# Varying a minibinder against a DUF86 protein

The target was a DUF86 domain-containing protein from Pseudomonadota.

Target sequence: MTLKTSNRLPDYLDHMRQAIADAQTFTEGMSPADFMQDRRTQQAVVMSLIVLGEAATKVMDQFPDFAASHAEIPWRNMRGMRNRIAHGYFDINLEVVWDTVQTALPALKNQLGALRPN

Starting binder: SKKEQSQVDFAIFMFAFVILTNVVARILNENPDGDFSVETVEQLFKNIDGFKDKLKEMIEAGGFSEEDKKGFAEEEAKVKKLVKLYKKLKKLNQ

Modelled complex:
């Protein structure tokens, strides 16, 4: 017996939180210059952004009422980000990635931490 | 391609732009008496302006859909409304 779709929402939210935590962990203690020279960390962070967007897409697709009731979370922008990285990832702008990790992801983490799965 | 790279950059910047705008909106809407850190909100606006300026440069360089331009313009309009609200509430904190 498979679980009903209402039980998968906490899993997707946890995937989003974990992706953010991973990106923060990967960049812990780095300067911008450190990040610009560390290709492995760059790739790991970009993968975290893809995972974040994929989980957000699952929430949008399977729990559209929940997504609509939490419009403070940029669901569509995360889906758009994931789609574009997946189709056009080449020489991504590393300053954009760094700035996003340092300023936007902490804020998103706090917003996600306030959400109730049910 | 450079067009595909620019599309990726735009999507990431828009994501960050929307997040920070929503943070400011939450701070201001939850503190209608002006009881918030002016330094914190002004730093957030500075960061928002940084993302906004980069997004505007990308749009002016061309190659973005009408949907992308509309999404940016809508978020830019939200920021303008928040600046007006901030100025009103800041006077209460003085």
């Amino acid at each position: 017996m498979t679980l009903k779709t209402s039980n998968r929402l906490p899993d997707y939210l946890d995937h989003m939180r974990q992706a953010i935590a991973d990106a923060q962990t990967f960049t812990e203690g780095m300067s911008p210059a450190d990040f610009m020279q560390d290709r492995r960390t760059q790739q790991a962070v970009v993968m975290s952004l893809i995972v974040l967007g994929e989980a957000a897409t699952k929430v949008m697709d399977q729990f559209p009422d929940f997504a609509a009731s939490h419009a403070e979370i940029p669901w569509r922008n995360m889906r758009g980000m994931r789609n574009r990285i997946a189709h056009g990832y080449f020489d991504i702008n590393l300053e954009v990635v760094w700035d996003t990790v340092q300023t936007a992801l902490p804020a998103l983490k706090n917003q996600l931490g306030a959400l109730r799965p049910n | 391609s450079k067009k595909e790279q620019s599309q990726v950059d735009f999507a990431i910047f828009m994501f960050a732009f929307v997040i920070l705008t929503n943070v400011v909106a939450r701070i201001l809407n939850e503190n209608p008496d002006g009881d918030f850190s002016v330094e914190t909100v002004e730093q957030l606006f500075k960061n928002i302006d940084g993302f906004k300026d980069k997004l505007k440069e990308m749009i002016e360089a061309g190659g973005f859909s009408e949907e992308d331009k509309k999404g940016f313009a809508e978020e830019e309009a939200k920021v303008k409304k928040l600046v007006k609200l901030y100025k009103k509430l800041k006077k209460l904190n003085q």

All structures and binding outcomes here were predicted by computer rather than measured.

## 1. Histidine in place of Arg26

Carrying histidine in place of Arg26 on helix 1, the binder was predicted to bind like the starting design, which remained the baseline. Arginine had only grazed target Gln111, and histidine made no lasting contact, so there was apparently little to lose.

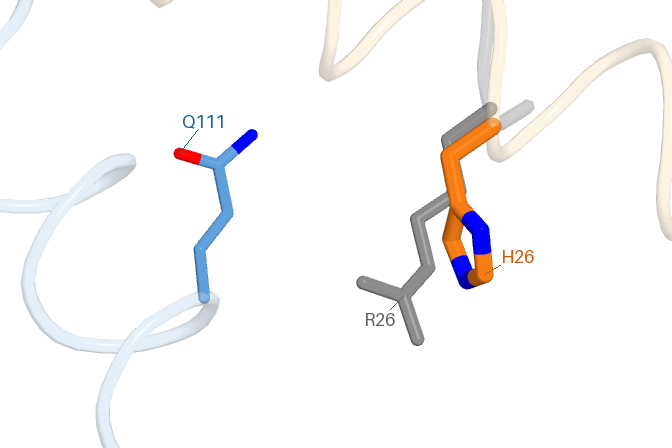
Binder Arg26 (gray) and its histidine replacement (orange), with target Gln111 (blue). Dashes in these pictures mark polar contacts in a single prediction; the text goes by what most predictions agree on, which may be fewer bonds.

## 2. Arginine in place of Gln5

Judged against the baseline, the Arg5 variant's modelled hold was neither firmer nor looser. On helix 1, glutamine had hydrogen-bonded to the backbone of target Asp91. Arginine rested against that residue without the bond, suggesting the bond was dispensable.

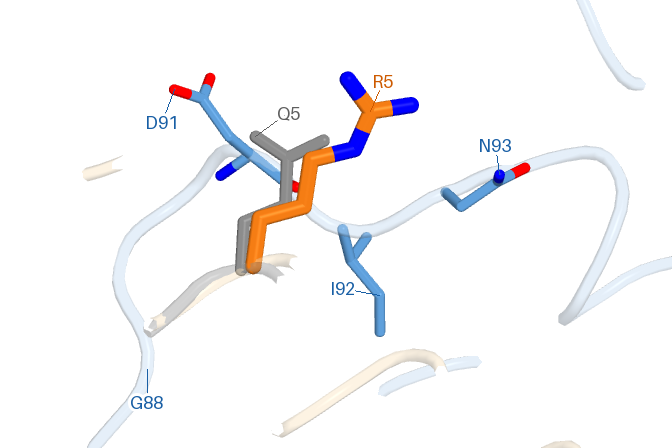
Arginine replacing binder Gln5, with target Gly88, Asp91, Ile92 and Asn93.

## 3. Threonine in place of Ile19

The Thr19 mutant was expected to bind far more avidly, and became the baseline. This helix 1 position kept target Ala104 and Leu108 while trading Pro74 for Ala107. Nearby, binder Val23 reached target Ala107 and Gln111, and binder Arg26 hydrogen-bonded to Gln111. The smaller side chain may have let this stretch of helix settle closer.

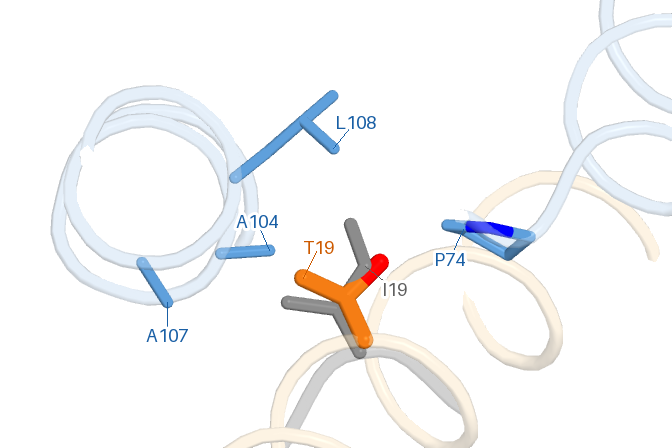
Threonine replacing binder Ile19, with target Pro74, Ala104, Ala107 and Leu108.

## 4. Glutamine in place of Arg26

Predicted binding with glutamine in place of binder Arg26 held, and the baseline stayed. Glutamine preserved the hydrogen bond to target Gln111, so a neutral polar group seemed to serve as well as a charged one.

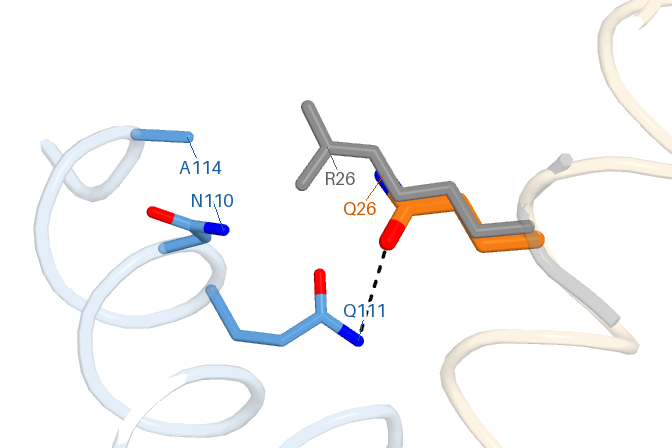
Glutamine replacing binder Arg26, with target Asn110, Gln111 and Ala114.

## 5. Methionine in place of Arg26

Computed affinity following the change to Met26 turned out lower, so the binder kept arginine. Methionine only brushed target Gln111, and binder Val23 lost target Ala107. Set beside the glutamine result, this suggested that the hydrogen bond to Gln111 was useful once threonine occupied binder position 19.

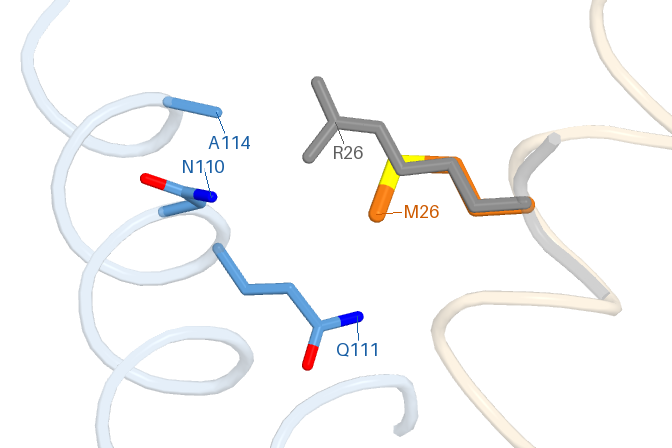
Methionine replacing binder Arg26, with target Asn110, Gln111 and Ala114.

## 6. Asparagine in place of Val18

Carrying asparagine in place of Val18 on helix 1, the binder was predicted to bind far worse, and valine stayed. Valine had lain against target Pro74 and Asn77; asparagine kept the first and hydrogen-bonded to the second. That bond probably failed to repay the cost of pulling an amide out of water.

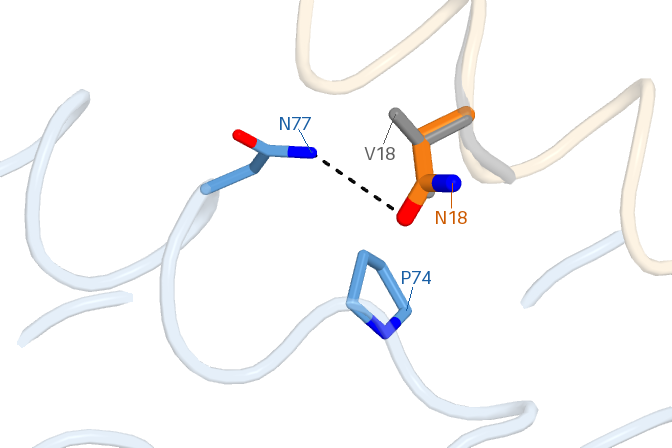
Asparagine replacing binder Val18, with target Pro74 and Asn77.

## 7. Asparagine in place of Asp9

The Asn9 variant's modelled hold was far firmer, making it the new baseline. On helix 1, aspartate had hydrogen-bonded to the backbone of target Asn93. Asparagine bonded to that loop's backbone at both Asp91 and Asn93, and touched Ile92 instead of Val96. Its amide can donate hydrogen bonds, which likely helped, as may the removal of a negative charge near Asp91. Binder Gln7 also gained contact with target Arg84.

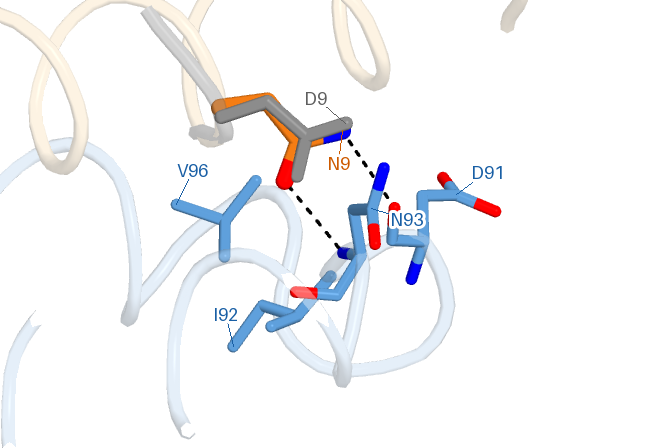
Asparagine replacing binder Asp9, with target Asp91, Ile92, Asn93 and Val96.

## 8. Tyrosine in place of Gln5

The Tyr5 mutant was expected to bind much as the baseline did, and was set aside. Glutamine had hydrogen-bonded to target Asp91, whereas tyrosine found no steady partner. Again, this position appeared to contribute little.

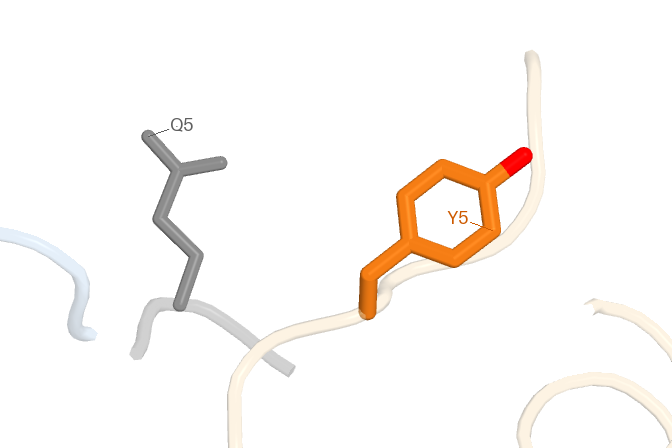
Tyrosine replacing binder Gln5, with the old binder laid onto the new pose.

## 9. Tyrosine in place of Phe13

Predicted binding with tyrosine in place of binder Phe13 held steady, so phenylalanine stayed. Both rings reached from helix 1 to target Val96. The added hydroxyl hydrogen-bonded to target Asp99, perhaps merely replacing bonds to water.

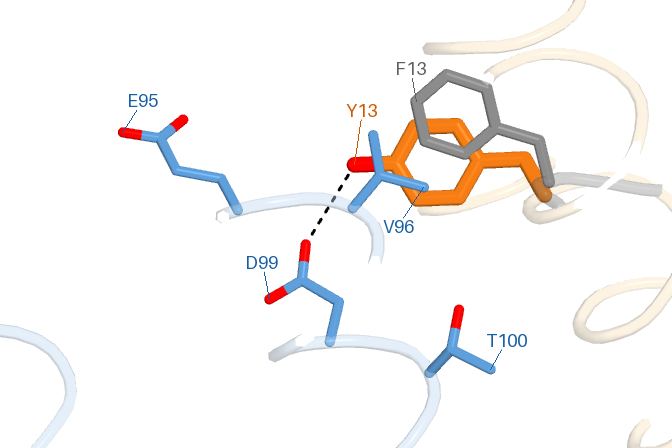
Tyrosine replacing binder Phe13, with target Glu95, Val96, Asp99 and Thr100.

## 10. Aspartate in place of Gln7

Computed affinity with Asp7 on the binder's helix 1 turned out unchanged, and the baseline stood. Glutamine had leaned on target Arg84 and hydrogen-bonded to it through its own backbone. Aspartate scarcely reached the arginine, despite their opposite charges. The contacts did not explain why the loss was tolerated.

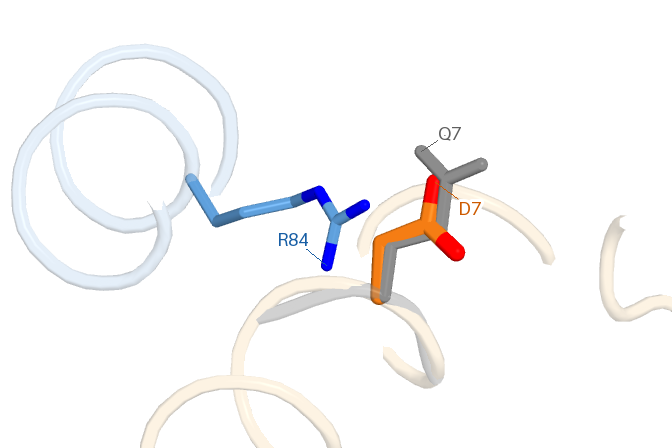
Aspartate replacing binder Gln7, with target Arg84.

## 11. Phenylalanine in place of Leu20

Carrying phenylalanine in place of Leu20 on helix 1, the binder was predicted to bind worse, so leucine remained. The ring kept target Thr103 and Ala104 and added Ala107. However, binder Phe15 lost target Leu52, and binder Phe51 lost target Asp99. The extra bulk may have nudged the surfaces apart elsewhere.

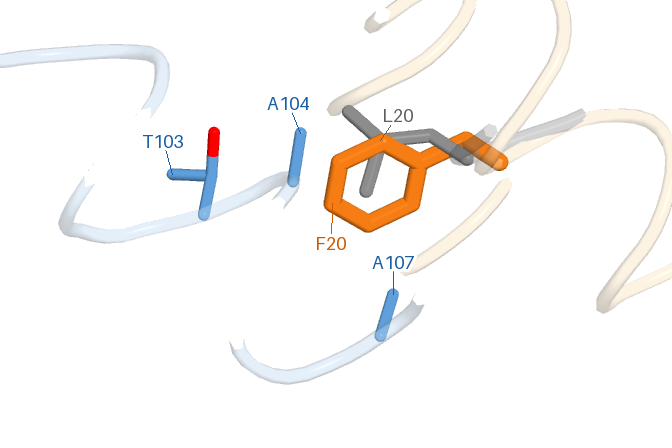
Phenylalanine replacing binder Leu20, with target Thr103, Ala104 and Ala107.

## 12. Lysine in place of Ile12

Against the baseline, the Lys12 variant's modelled hold was far looser, and the change was dropped. Isoleucine on helix 1 had nestled among target Met81, Ile92, Val96 and Thr100. With lysine, no reliable bound arrangement emerged, leaving its contacts unknown. Burying a charge in this largely hydrophobic patch was probably too costly.

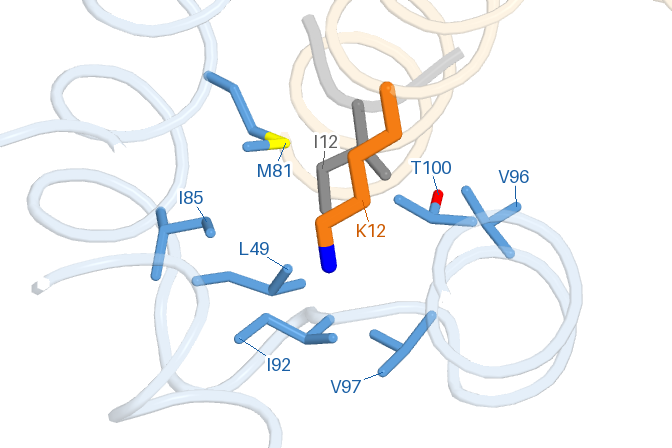
Lysine replacing binder Ile12, with target residues including Met81, Ile92, Val96 and Thr100.

## 13. Glutamine in place of Asp68

The Gln68 mutant was expected to bind about as avidly as the baseline, which was retained. Aspartate on helix 3 had formed a salt bridge with target Arg84, which glutamine only skimmed. The bridge apparently added little, as is common when water competes for both charges.

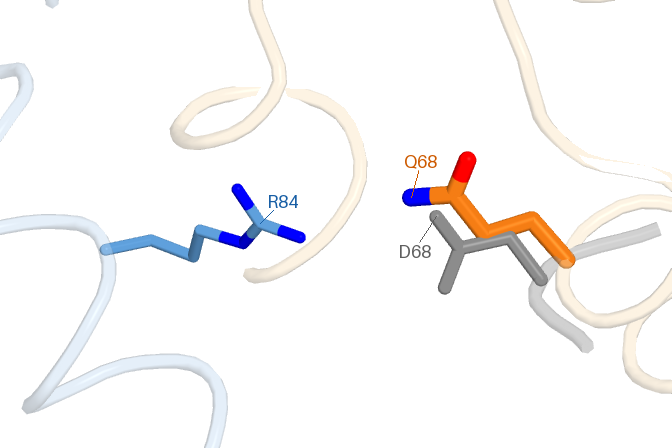
Glutamine replacing binder Asp68, with target Arg84.

## 14. Glutamate in place of Val23

Predicted binding with glutamate in place of binder Val23 improved, giving a new baseline. Valine on helix 1 had touched target Ala107 and Gln111. Glutamate kept Ala107 and hydrogen-bonded to target Asn110, so its polar reach plausibly helped. Target Gln111 also switched its hydrogen bond from binder Arg26 to the backbone of binder Thr19, while binder Asp68 lost its salt bridge.

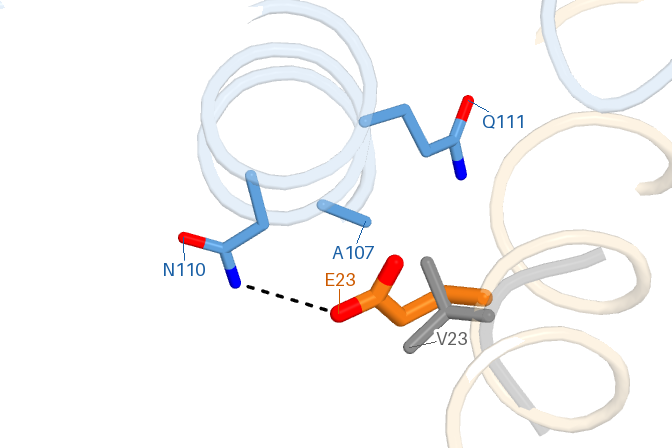
Glutamate replacing binder Val23, with target Ala107, Asn110 and Gln111.

## 15. Alanine in place of Val8

Computed affinity following the change to Ala8 was about the same, so the binder kept valine. On helix 1, alanine retained target Arg84 and Gly88 but gave up Ile85, Asp91 and Ile92. Neighbors may have compensated, as binder Ala11 reached target Met81 and binder Ile12 picked up target Ile85.

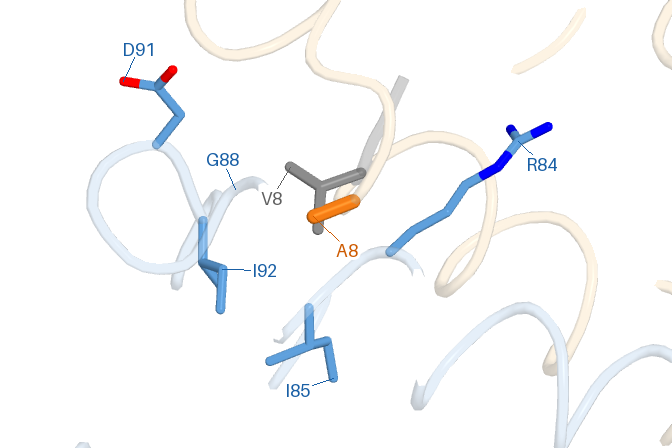
Alanine replacing binder Val8, with target Arg84, Ile85, Gly88, Asp91 and Ile92.

## 16. Asparagine in place of Asp35

Carrying asparagine in place of Asp35, the binder was predicted to bind like the baseline, which stayed. Neither side chain at this loop position made lasting contact with the target, probably explaining why the swap that helped at position 9 did nothing here.

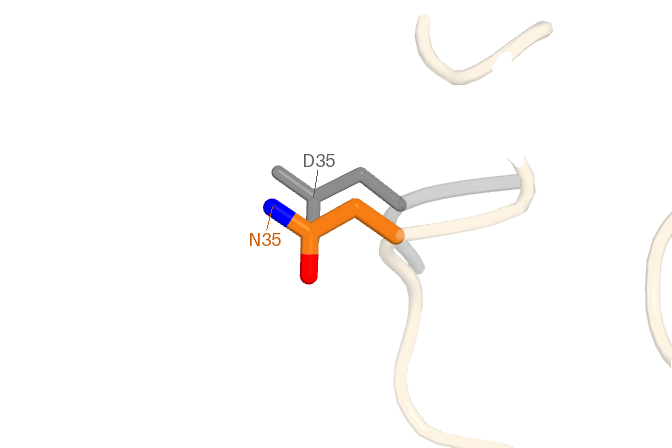
Asparagine replacing binder Asp35, with no target residue close enough to draw.

## 17. Valine in place of Leu20

The Val20 variant's modelled hold matched the baseline's, and leucine was kept. Valine still met target Ala104 but no longer reached Thr103. Given the phenylalanine result, this position seemed to tolerate shrinking better than growing.

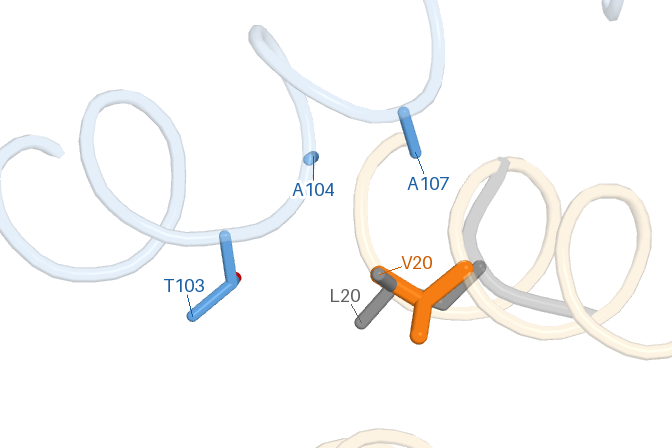
Valine replacing binder Leu20, with target Thr103, Ala104 and Ala107.

## 18. Glutamate in place of Ala11

The Glu11 mutant was expected to bind much like the baseline, and was not carried forward. Alanine on helix 1 had touched target Arg84. Glutamate added target Gly80 but formed no salt bridge with the arginine, which may explain the lack of gain.

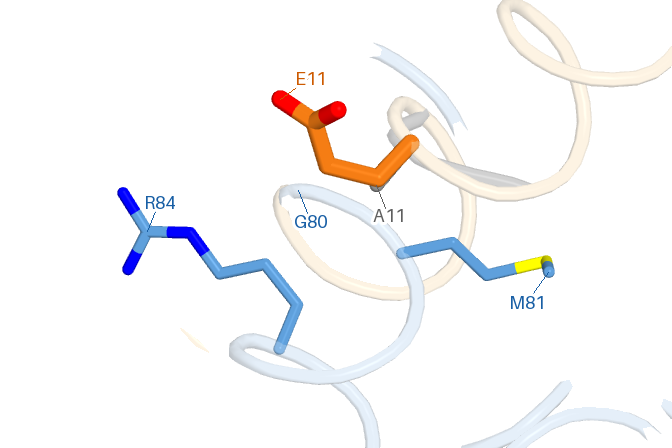
Glutamate replacing binder Ala11, with target Gly80, Met81 and Arg84.

## What this target wants from a binder

The best design came from round 14 and combined Asn9, Thr19 and Glu23. It was predicted to bind far better than the start, with a confidently modelled interface.

Final binder: SKKEQSQVNFAIFMFAFVTLTNEVARILNENPDGDFSVETVEQLFKNIDGFKDKLKEMIEAGGFSEEDKKGFAEEEAKVKKLVKLYKKLKKLNQ

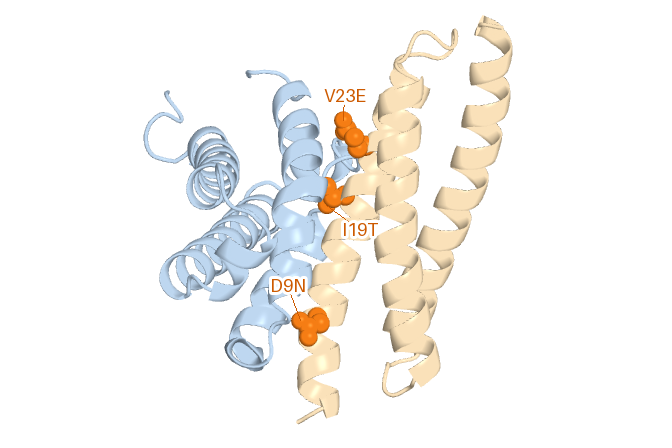
The final complex, with the target pale blue, the binder pale orange and side chains differing from the start as orange spheres.

The predictions favored an interface carried by the binder's helix 1, with a hydrophobic center. Binder Ile12 met target Met81, Ile92 and Val96, and binder Val18 lay against target Asn77. Binder Phe15 sat among target Leu52, Met78, Leu105 and their neighbors, though its importance was never tested.

On either side, the predictions favored well-placed polar groups on the binder: a neutral amide at position 9 for the backbone of the target's Asp91 to Asn93 loop, compact threonine at 19, glutamate at 23 for target Asn110, and arginine or glutamine at 26 near target Gln111. Binder positions 5, 7, 8, 11, 13, 35 and 68 tolerated the changes tried.

The predictions argued most strongly against lysine at 12 and asparagine at 18, and also against a bulky ring at 20 or methionine where position 26 made a hydrogen bond. An added hydrogen bond did not by itself ensure better predicted binding.